The target was a toxin from an unclassified Aureimonas, possibly a single domain of it.

Target sequence: MDGYRLTDIADKRLADIYAYSLLRFGKAPARTYFLGLHEAFNRIVAHPELGRLVEGRSRTRRLVHRRHSIFYEVDTIGVLILDILGAGQDPELHDPQS

Starting antibody Fv (heavy chain H: and light chain L:, each numbered sequentially; unprefixed residues are the target's): VH: EVQLVQSGPELKKPGASVKVSCKASGYTYTLFLMNWVRQAPGQGLEWMGWILRIGLDTTYADDFKGRFVFSLDTSVSTAYLQISSLKAEDTAVYYCERSSAKGNWGQGTLVTVSS VL: DIQVTQSPSSLSASVGDRVTITCITSTDIGNKLNWYQQKPGKVPKLLISGATSLLPGVPSRFSGSGSGTDFTLTISSLQPEDVATYYCLQKYGLLSTFGQGTKVEIK

Backbone model:
Amino acid sequence: MDGYRLTDIADKRLADIYAYSLLRFGKAPARTYFLGLHEAFNRIVAHPELGRLVEGRSRTRRLVHRRHSIFYEVDTIGVLILDILGAGQDPELHDPQS
Amino acid sequence: EVQLVQSGPELKKPGASVKVSCKASGYTYTLFLMNWVRQAPGQGLEWMGWILRIGLDTTYADDFKGRFVFSLDTSVSTAYLQISSLKAEDTAVYYCERSSAKGNWGQGTLVTVSS
Amino acid sequence: DIQVTQSPSSLSASVGDRVTITCITSTDIGNKLNWYQQKPGKVPKLLISGATSLLPGVPSRFSGSGSGTDFTLTISSLQPEDVATYYCLQKYGLLSTFGQGTKVEIK
């Protein structure tokens, strides 16, 4: 196993994160952040147990990378990146009572 | 299991252009980024830059700004290096490398530029 | 740009010798350094990632050490199949830099 896959949801989320990063921070910081994301995905490939199991999900793990949470699972093919959420979008970080 | 398969060797005249391809064969994984590395005959490795899948954004080392263009076709999991206005000093083996956990290099493509 | 100074540029040693190769970077790069082996006529092969992490299938006589600016690749007992050129690569930030390479030969 030497790689990862992105769901369509994760791929679209990455495009949205990149667009936001470009507008707010400029091209160089956005590129640096996305190189960091690639390295984080590769760490998950090397050590699939790094992320914590998500409450209520038997196979979903979450790894925090800087300002985002990476949601993933491991199947017989390899690592599948399910979604990437910012702090305001991560249900594990939100109080459901609001 | 993932192999990076590059296009075959090229013999070109100065002033011509070349396009080297790098296909992720047997691919079940997302091609997130691709690096390019040059090695002139008898010389060391030179890091050229990289392209991101997202935005198709490129970063080039200073020596490779201008005539060198990276591109990526995600529909066929293939990265490309195009070199325009070829010079004799462009003669080299060009590698693609995807910064995988296990280190995944293409087999290299020899580009020879001679009159 | 982060400069990388690799030394020595070449060395010749006997089978069984301990060999050390160093890379020094112009700025603190943490552990963002890889080591590669390139045998004559072959593509480069990743030996060590993150300064110290040996890849599966790489012989245990290879080890990496260091962090920050000073990094070392060690071959504890040189073997005939270790004849190659070795490169470090700094992977800090947007721009990466290879060391100049160290050609290792058997006496």

All structures and binding effects described here came from prediction rather than measurement.

The first trial changed H:Lys102 to Tyr and L:Gly93 to Thr, and the variant was predicted to bind more tightly than the starting design. The CDR-H3 lysine had rested against Asp2. Tyrosine kept that contact, added a backbone hydrogen bond to Asp2 and reached Ala46, while H:Ala101 settled against Asn42. The ring plausibly helped bridge the target's N-terminal loop and a helix. L:Thr93 only grazed Leu35, as glycine had. Both replacements were carried forward.

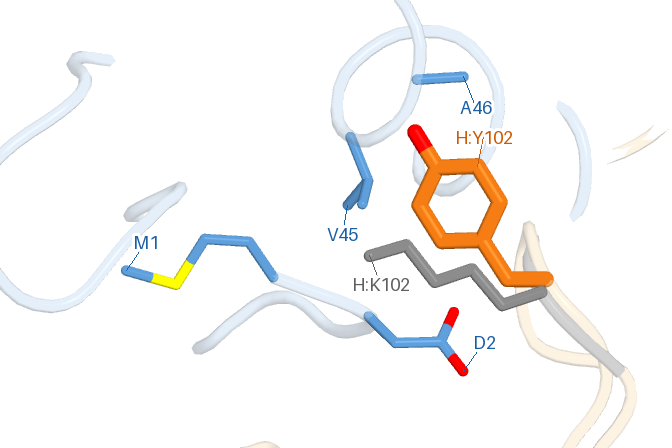
H:Lys102 to Tyr near Asp2, Val45 and Ala46, with the old side chain gray, the new one orange and target residues blue. Here and below, any dashes link polar atoms that lie close in one sampled model; the discussion ignores those that don't recur across predictions.

Replacing H:Trp50 with Arg and H:Leu56 with Arg, both in CDR-H2, gave a design that ranked higher than the best design so far. Tryptophan had lain against Arg31; the arginine touched Leu35 but brought its positive charge close to Arg31. H:Leu52 shifted from Tyr18 and Phe34 onto Arg31, H:Ile54 lost Leu14, and neither residue at H:56 made lasting contact. These contacts did not explain the gain, but both arginines were kept.

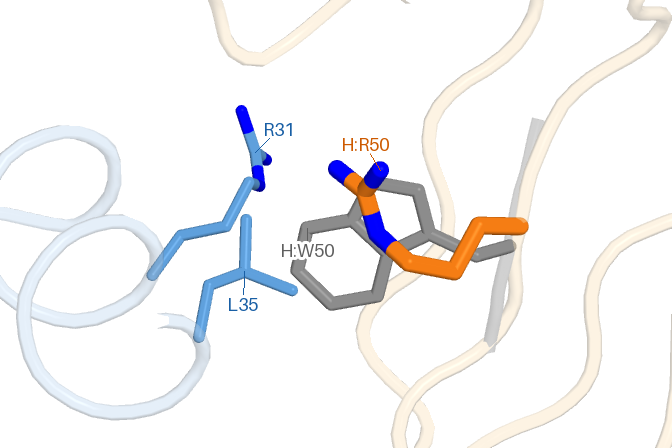
H:Trp50 to Arg, with target Arg31 and Leu35.

With H:Tyr29 changed to His and H:Phe32 to Lys, the next variant scored far below the best design so far. Of these CDR-H1 rings, H:Tyr29 had lain along Asp2, Gly3 and Tyr4, and H:Phe32 had sat among Tyr4, Phe34, His38 and Phe41. The variant could not be placed reliably on the target. Burying a charge in that aromatic cluster was a likely cost, though the histidine may have contributed.

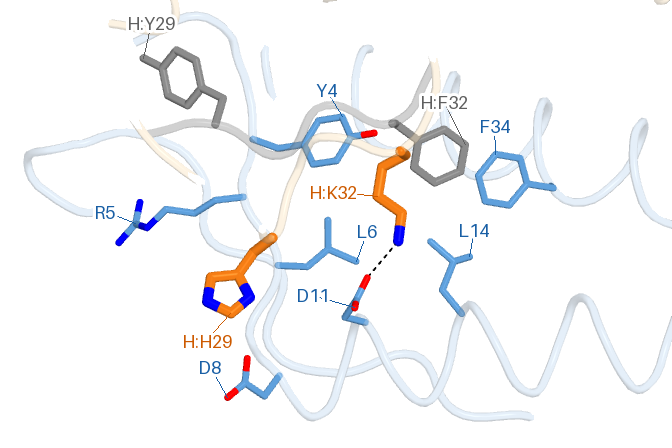
H:Phe32 to Lys and H:Tyr29 to His, with target Tyr4, Leu6, Leu14 and Phe34.

The same positions were then changed from H:Tyr29 to Gly and H:Phe32 to Tyr, and binding was predicted to be much weaker. No trustworthy complex emerged. Glycine removed the ring that had covered the N-terminal loop, while tyrosine added a hydroxyl that the aromatic cluster may have had no room for. Either could have been responsible.

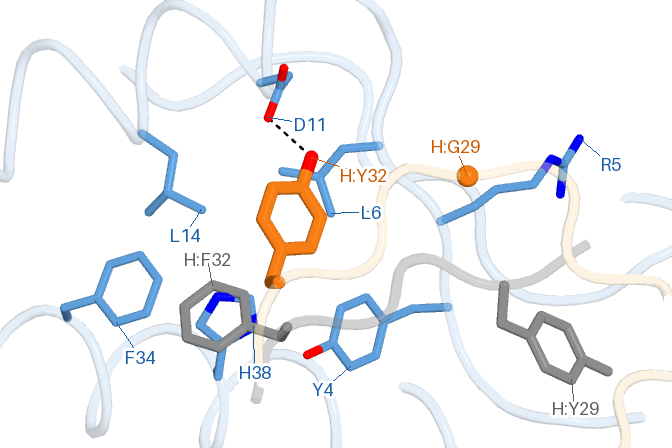
H:Phe32 to Tyr and H:Tyr29 to Gly, with target Tyr4, Leu14, Phe34 and His38.

A trial of H:Asp57 to Asn and H:Asn104 to Arg underperformed badly in silico. In the best design so far, H:Asp57 lay against Arg31 and formed a salt bridge with it, whereas H:Asn104 only brushed Asp2. The variant's binding geometry was uncertain. Asparagine kept the shape of aspartate without its charge, which may have mattered with H:Arg50 also near Arg31.

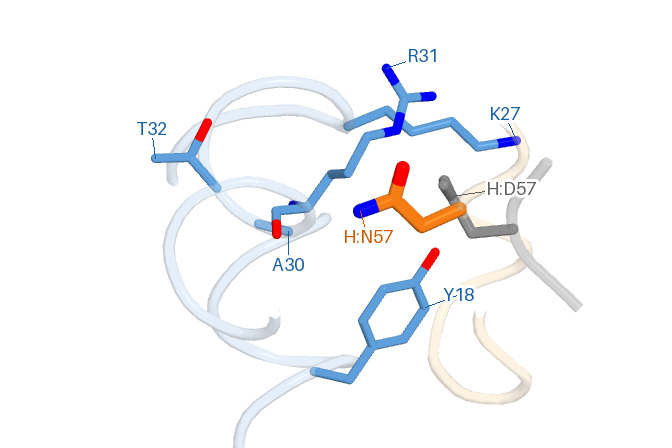
H:Asp57 to Asn, overlaid on the earlier design's pose, with target Tyr18, Lys27 and Arg31.

Pairing H:Phe32 to Lys with H:Tyr102 to Ser produced a design that ranked far lower, again without a dependable pose. Lysine put a charge where phenylalanine had met the target's rings, and serine was probably too short to span Asp2 and Ala46 as tyrosine had. The two effects could not be separated.

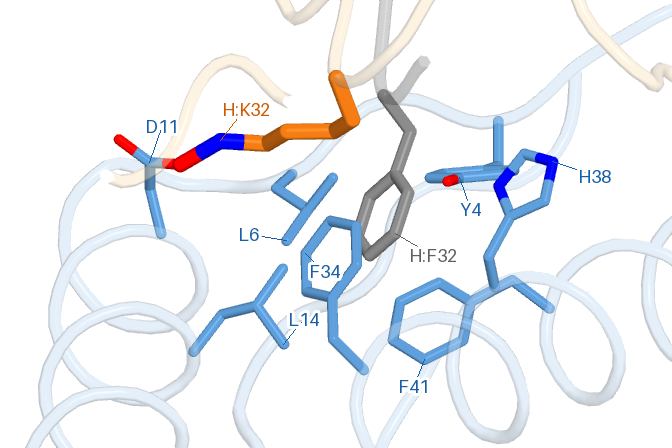
H:Phe32 to Lys, with target Tyr4, Phe34, His38 and Phe41.

Next, H:Thr30 became Tyr and L:Tyr92 became Asn, and this variant outperformed the best design so far in silico. Threonine had touched Leu6 and hydrogen-bonded to its backbone, besides making a main-chain hydrogen bond with Tyr4. Tyrosine kept the main-chain bond, spread across Tyr4, Leu6, Asp11 and Leu14, and hydrogen-bonded to Asp11. The bond to Leu6 and a salt bridge from H:Arg53 to Asp11 disappeared. A ring with a polar tip seemed well suited to this hydrophobic patch edged by an acid, and L:92 stayed clear of the target before and after. Both replacements were retained.

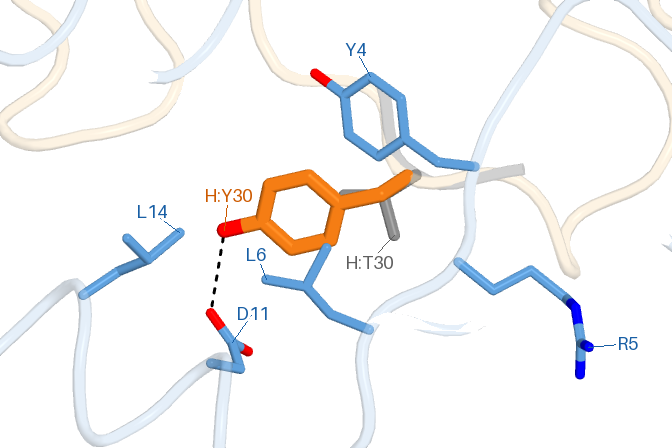
H:Thr30 to Tyr, with target Tyr4, Leu6, Asp11 and Leu14.

When H:Gly55 was replaced by Pro and L:Leu94 by Glu, the design was predicted to bind far more weakly. The glycine had been at the fringe of Tyr18, and the CDR-L3 leucine had leaned on Arg31. Although glutamate might have paired with that arginine, no credible pose was found. Proline may have distorted the CDR-H2 turn, since it cannot adopt many conformations open to glycine.

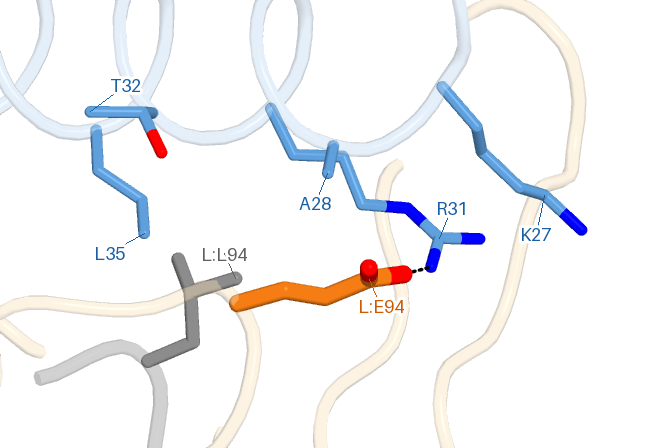
L:Leu94 to Glu, with target Lys27, Arg31 and Leu35.

Changing H:Phe32 to Leu together with L:Leu94 to Asn left the design scoring far below the best design so far. H:Leu32 still met Tyr4, Phe34 and His38 but missed Phe41, and L:Asn94 stayed against Arg31. H:Tyr29 lost Gly3, and H:Tyr30 lost its hold on Tyr4, including the main-chain bond. Despite new contacts at Phe34, Asn42 and Val45, the pattern suggested that CDR-H1 had loosened.

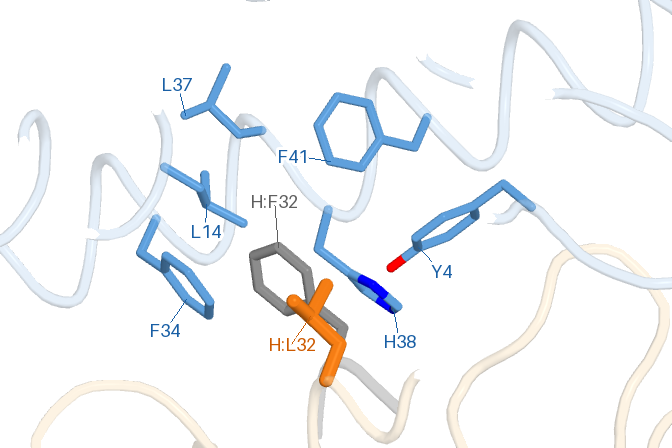
H:Phe32 to Leu, with target Tyr4, Phe34, His38 and Phe41.

The combination of H:Tyr29 to Phe and H:Gly103 to His ranked lower. Tyrosine by then covered Gly3, Tyr4 and Arg5, whereas phenylalanine only skimmed Tyr4. Histidine lost the glycine's marginal contact with Asp2, and the hydrogen bonds to Asp2 from H:Arg98, H:Ser100 and H:Ala101 vanished. The missing hydroxyl or the added bulk in CDR-H3 could each have unsettled the target's N-terminus.

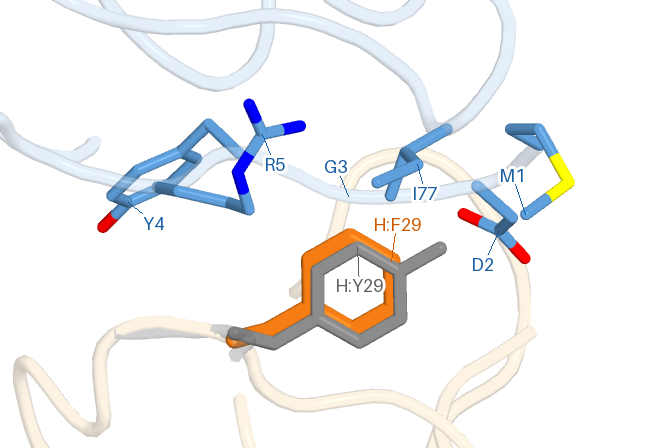
H:Tyr29 to Phe, with target Asp2, Gly3, Tyr4 and Arg5.

Returning H:Tyr30 to Thr while changing H:Phe32 to Leu gave weaker predicted binding. Threonine kept the main-chain bond to Tyr4, touched Arg5 and Leu6 and regained its bond to Leu6, but gave up Asp11 and Leu14. The H:Arg53 salt bridge to Asp11 returned, and H:Leu52 moved from Arg31 to Phe34. This time H:Leu32 reached Leu14 and Phe41 but missed His38. The smaller side chains apparently filled this surface less well than the rings.

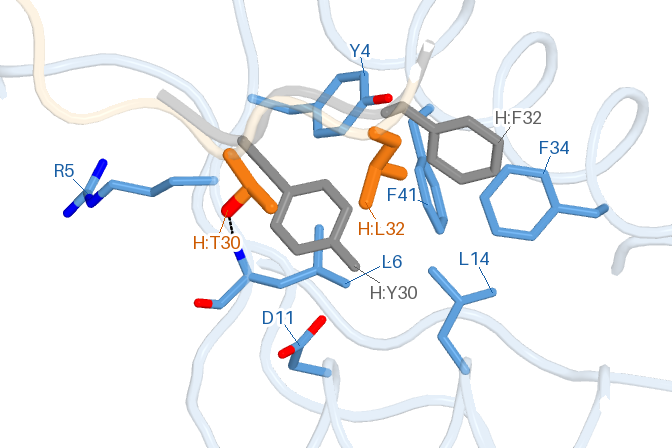
H:Phe32 to Leu and H:Tyr30 to Thr, with target Tyr4, Leu6, Asp11, Leu14 and Phe34.

In another trial H:Tyr29 went to Phe and L:Leu94 to Phe, and the variant underperformed by a wide margin in silico. H:Phe29 no longer held the target at all, while L:Phe94 touched Arg31 as leucine had. H:Arg98 gained a salt bridge with Asp2. Phenylalanine at H:29 had now twice lost the tyrosine's contacts, suggesting a role for the hydroxyl, although it was never tested alone.

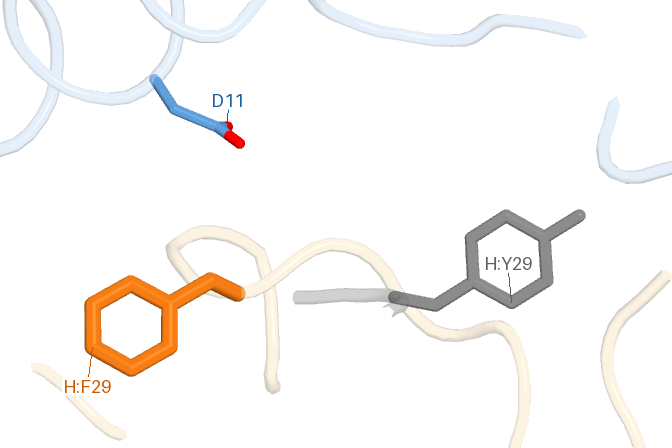
H:Tyr29 to Phe, with the old binder overlaid on the new pose and target Asp11 drawn.

A variant carrying H:Tyr102 to Trp and L:Leu94 to Thr ranked about level with the best design so far. Tryptophan reproduced the tyrosine's backbone hydrogen bond to Asp2 and its contacts with Asp2 and Ala46. Threonine kept Arg31 and added Leu35. Both positions seemed to allow some latitude, unless opposing effects cancelled, and neither replacement was adopted.

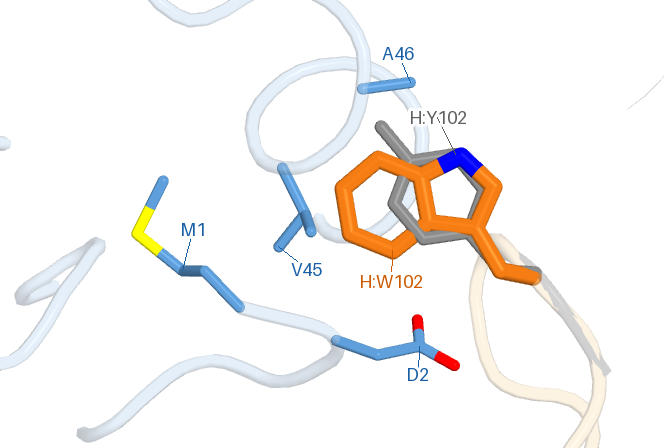
H:Tyr102 to Trp, with target Asp2, Val45 and Ala46.

Replacing H:Tyr30 with Glu and H:Asp57 with Leu made the design score far below the best design so far, and its position on the target was unresolved. Glutamate would have set a negative charge beside Asp11 while removing the ring from Leu6 and Leu14. Leucine, like asparagine before it, could not form the salt bridge with Arg31. Both changes plausibly hurt.

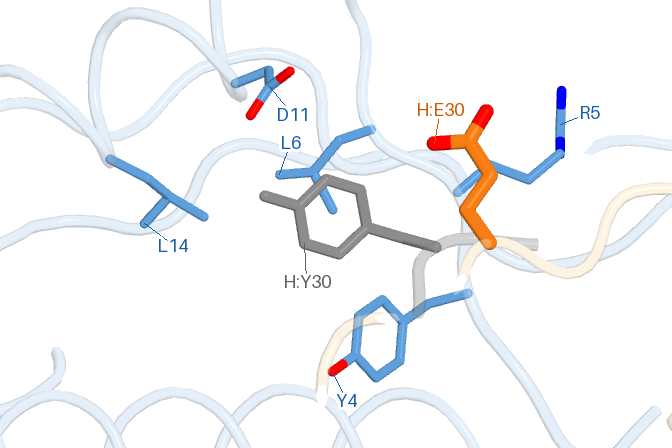
H:Tyr30 to Glu, overlaid on the earlier design's pose, with target Leu6, Asp11 and Leu14.

With H:Tyr30 changed to Ile and H:Asn104 to Arg, the antibody was predicted to bind much more weakly. Isoleucine touched Leu6 and Asp11 but lost Tyr4, Leu14 and the tyrosine's hydrogen bonds. H:Arg104 leaned on Asp2 without a salt bridge, and H:Tyr102 traded Ala46 for Met1. H:Arg53 paired with Asp11 again and the H:Arg98 backbone bonded to His38. Hydrophobicity alone appeared insufficient at H:30, although H:Arg104, present in both this and an earlier poor variant, may have shared the blame.

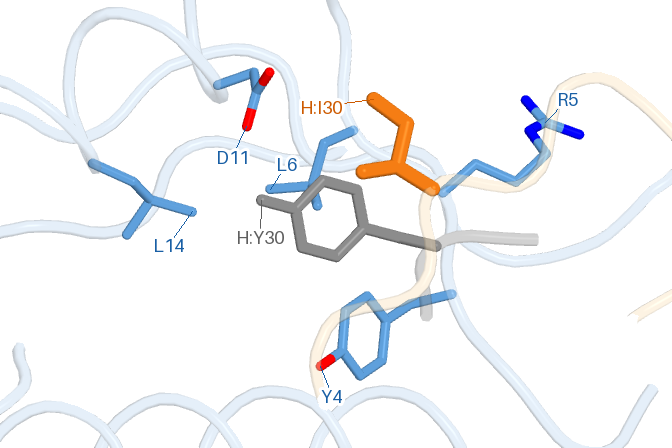
H:Tyr30 to Ile, with target Tyr4, Leu6, Asp11 and Leu14.

The replacements H:Thr28 to Gln and H:Ile54 to Asp yielded a design that ranked far lower. Threonine had rested on Arg5 and isoleucine against Tyr18 and Phe34, but the variant had no well-defined binding mode. A carboxylate would be costly to bury against those rings, making aspartate the likelier, though unproven, cause.

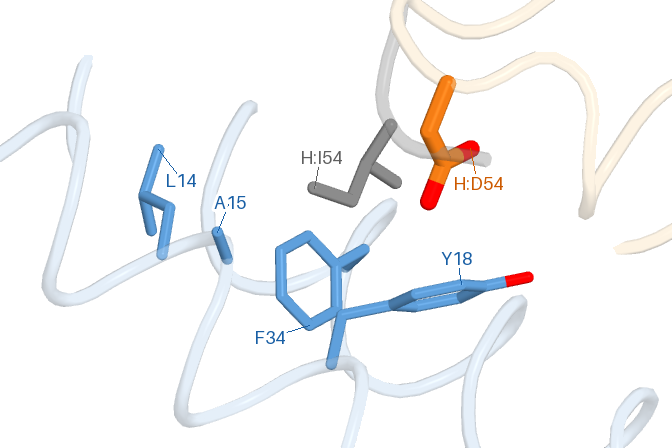
H:Ile54 to Asp, overlaid on the earlier design's pose, with target Leu14, Tyr18 and Phe34.

The best design overall came from the seventh trial and carried H:Tyr30, H:Arg50, H:Arg56, H:Tyr102, L:Asn92 and L:Thr93. It ranked far higher than the starting antibody, and its interface was predicted with confidence.

Its sequence: VH: EVQLVQSGPELKKPGASVKVSCKASGYTYYLFLMNWVRQAPGQGLEWMGRILRIGRDTTYADDFKGRFVFSLDTSVSTAYLQISSLKAEDTAVYYCERSSAYGNWGQGTLVTVSS VL: DIQVTQSPSSLSASVGDRVTITCITSTDIGNKLNWYQQKPGKVPKLLISGATSLLPGVPSRFSGSGSGTDFTLTISSLQPEDVATYYCLQKNTLLSTFGQGTKVEIK

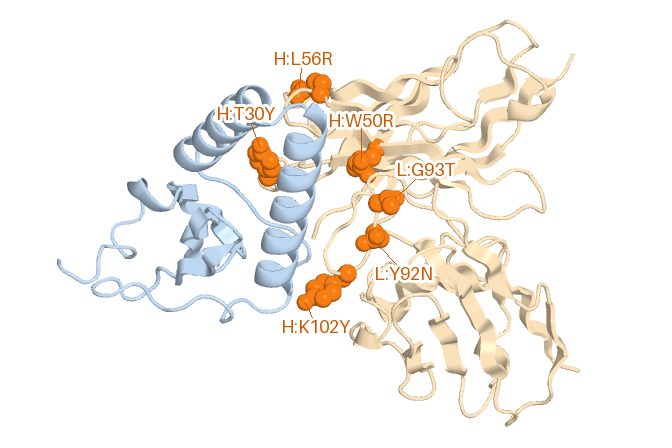
The final complex, with the target pale blue, the binder pale orange and side chains that differ from the start as orange spheres.

Although replacements were only tested in pairs, the predictions favored a heavy-chain interface built on CDR-H1 rings: tyrosine at H:29 along Gly3 to Arg5, tyrosine at H:30 covering Leu6 and Leu14 and bonding to Asp11, and phenylalanine at H:32 among Tyr4, Phe34, His38 and Phe41. In CDR-H2 they favored a hydrophobic H:54 against Tyr18 and Phe34 and an acidic H:57 facing Arg31. In CDR-H3 they favored tyrosine or tryptophan at H:102, with the loop hydrogen-bonded to Asp2, His38 and Asn42. The light chain made little contact, and leucine or threonine served at L:94.

The predictions argued against shrinking the CDR-H1 rings, moving a hydroxyl onto H:32 or off H:29, putting charges into the hydrophobic patches and neutralizing H:57. Proline at H:55 and bulkier residues at H:103 or H:104 also appeared only in designs that ranked lower.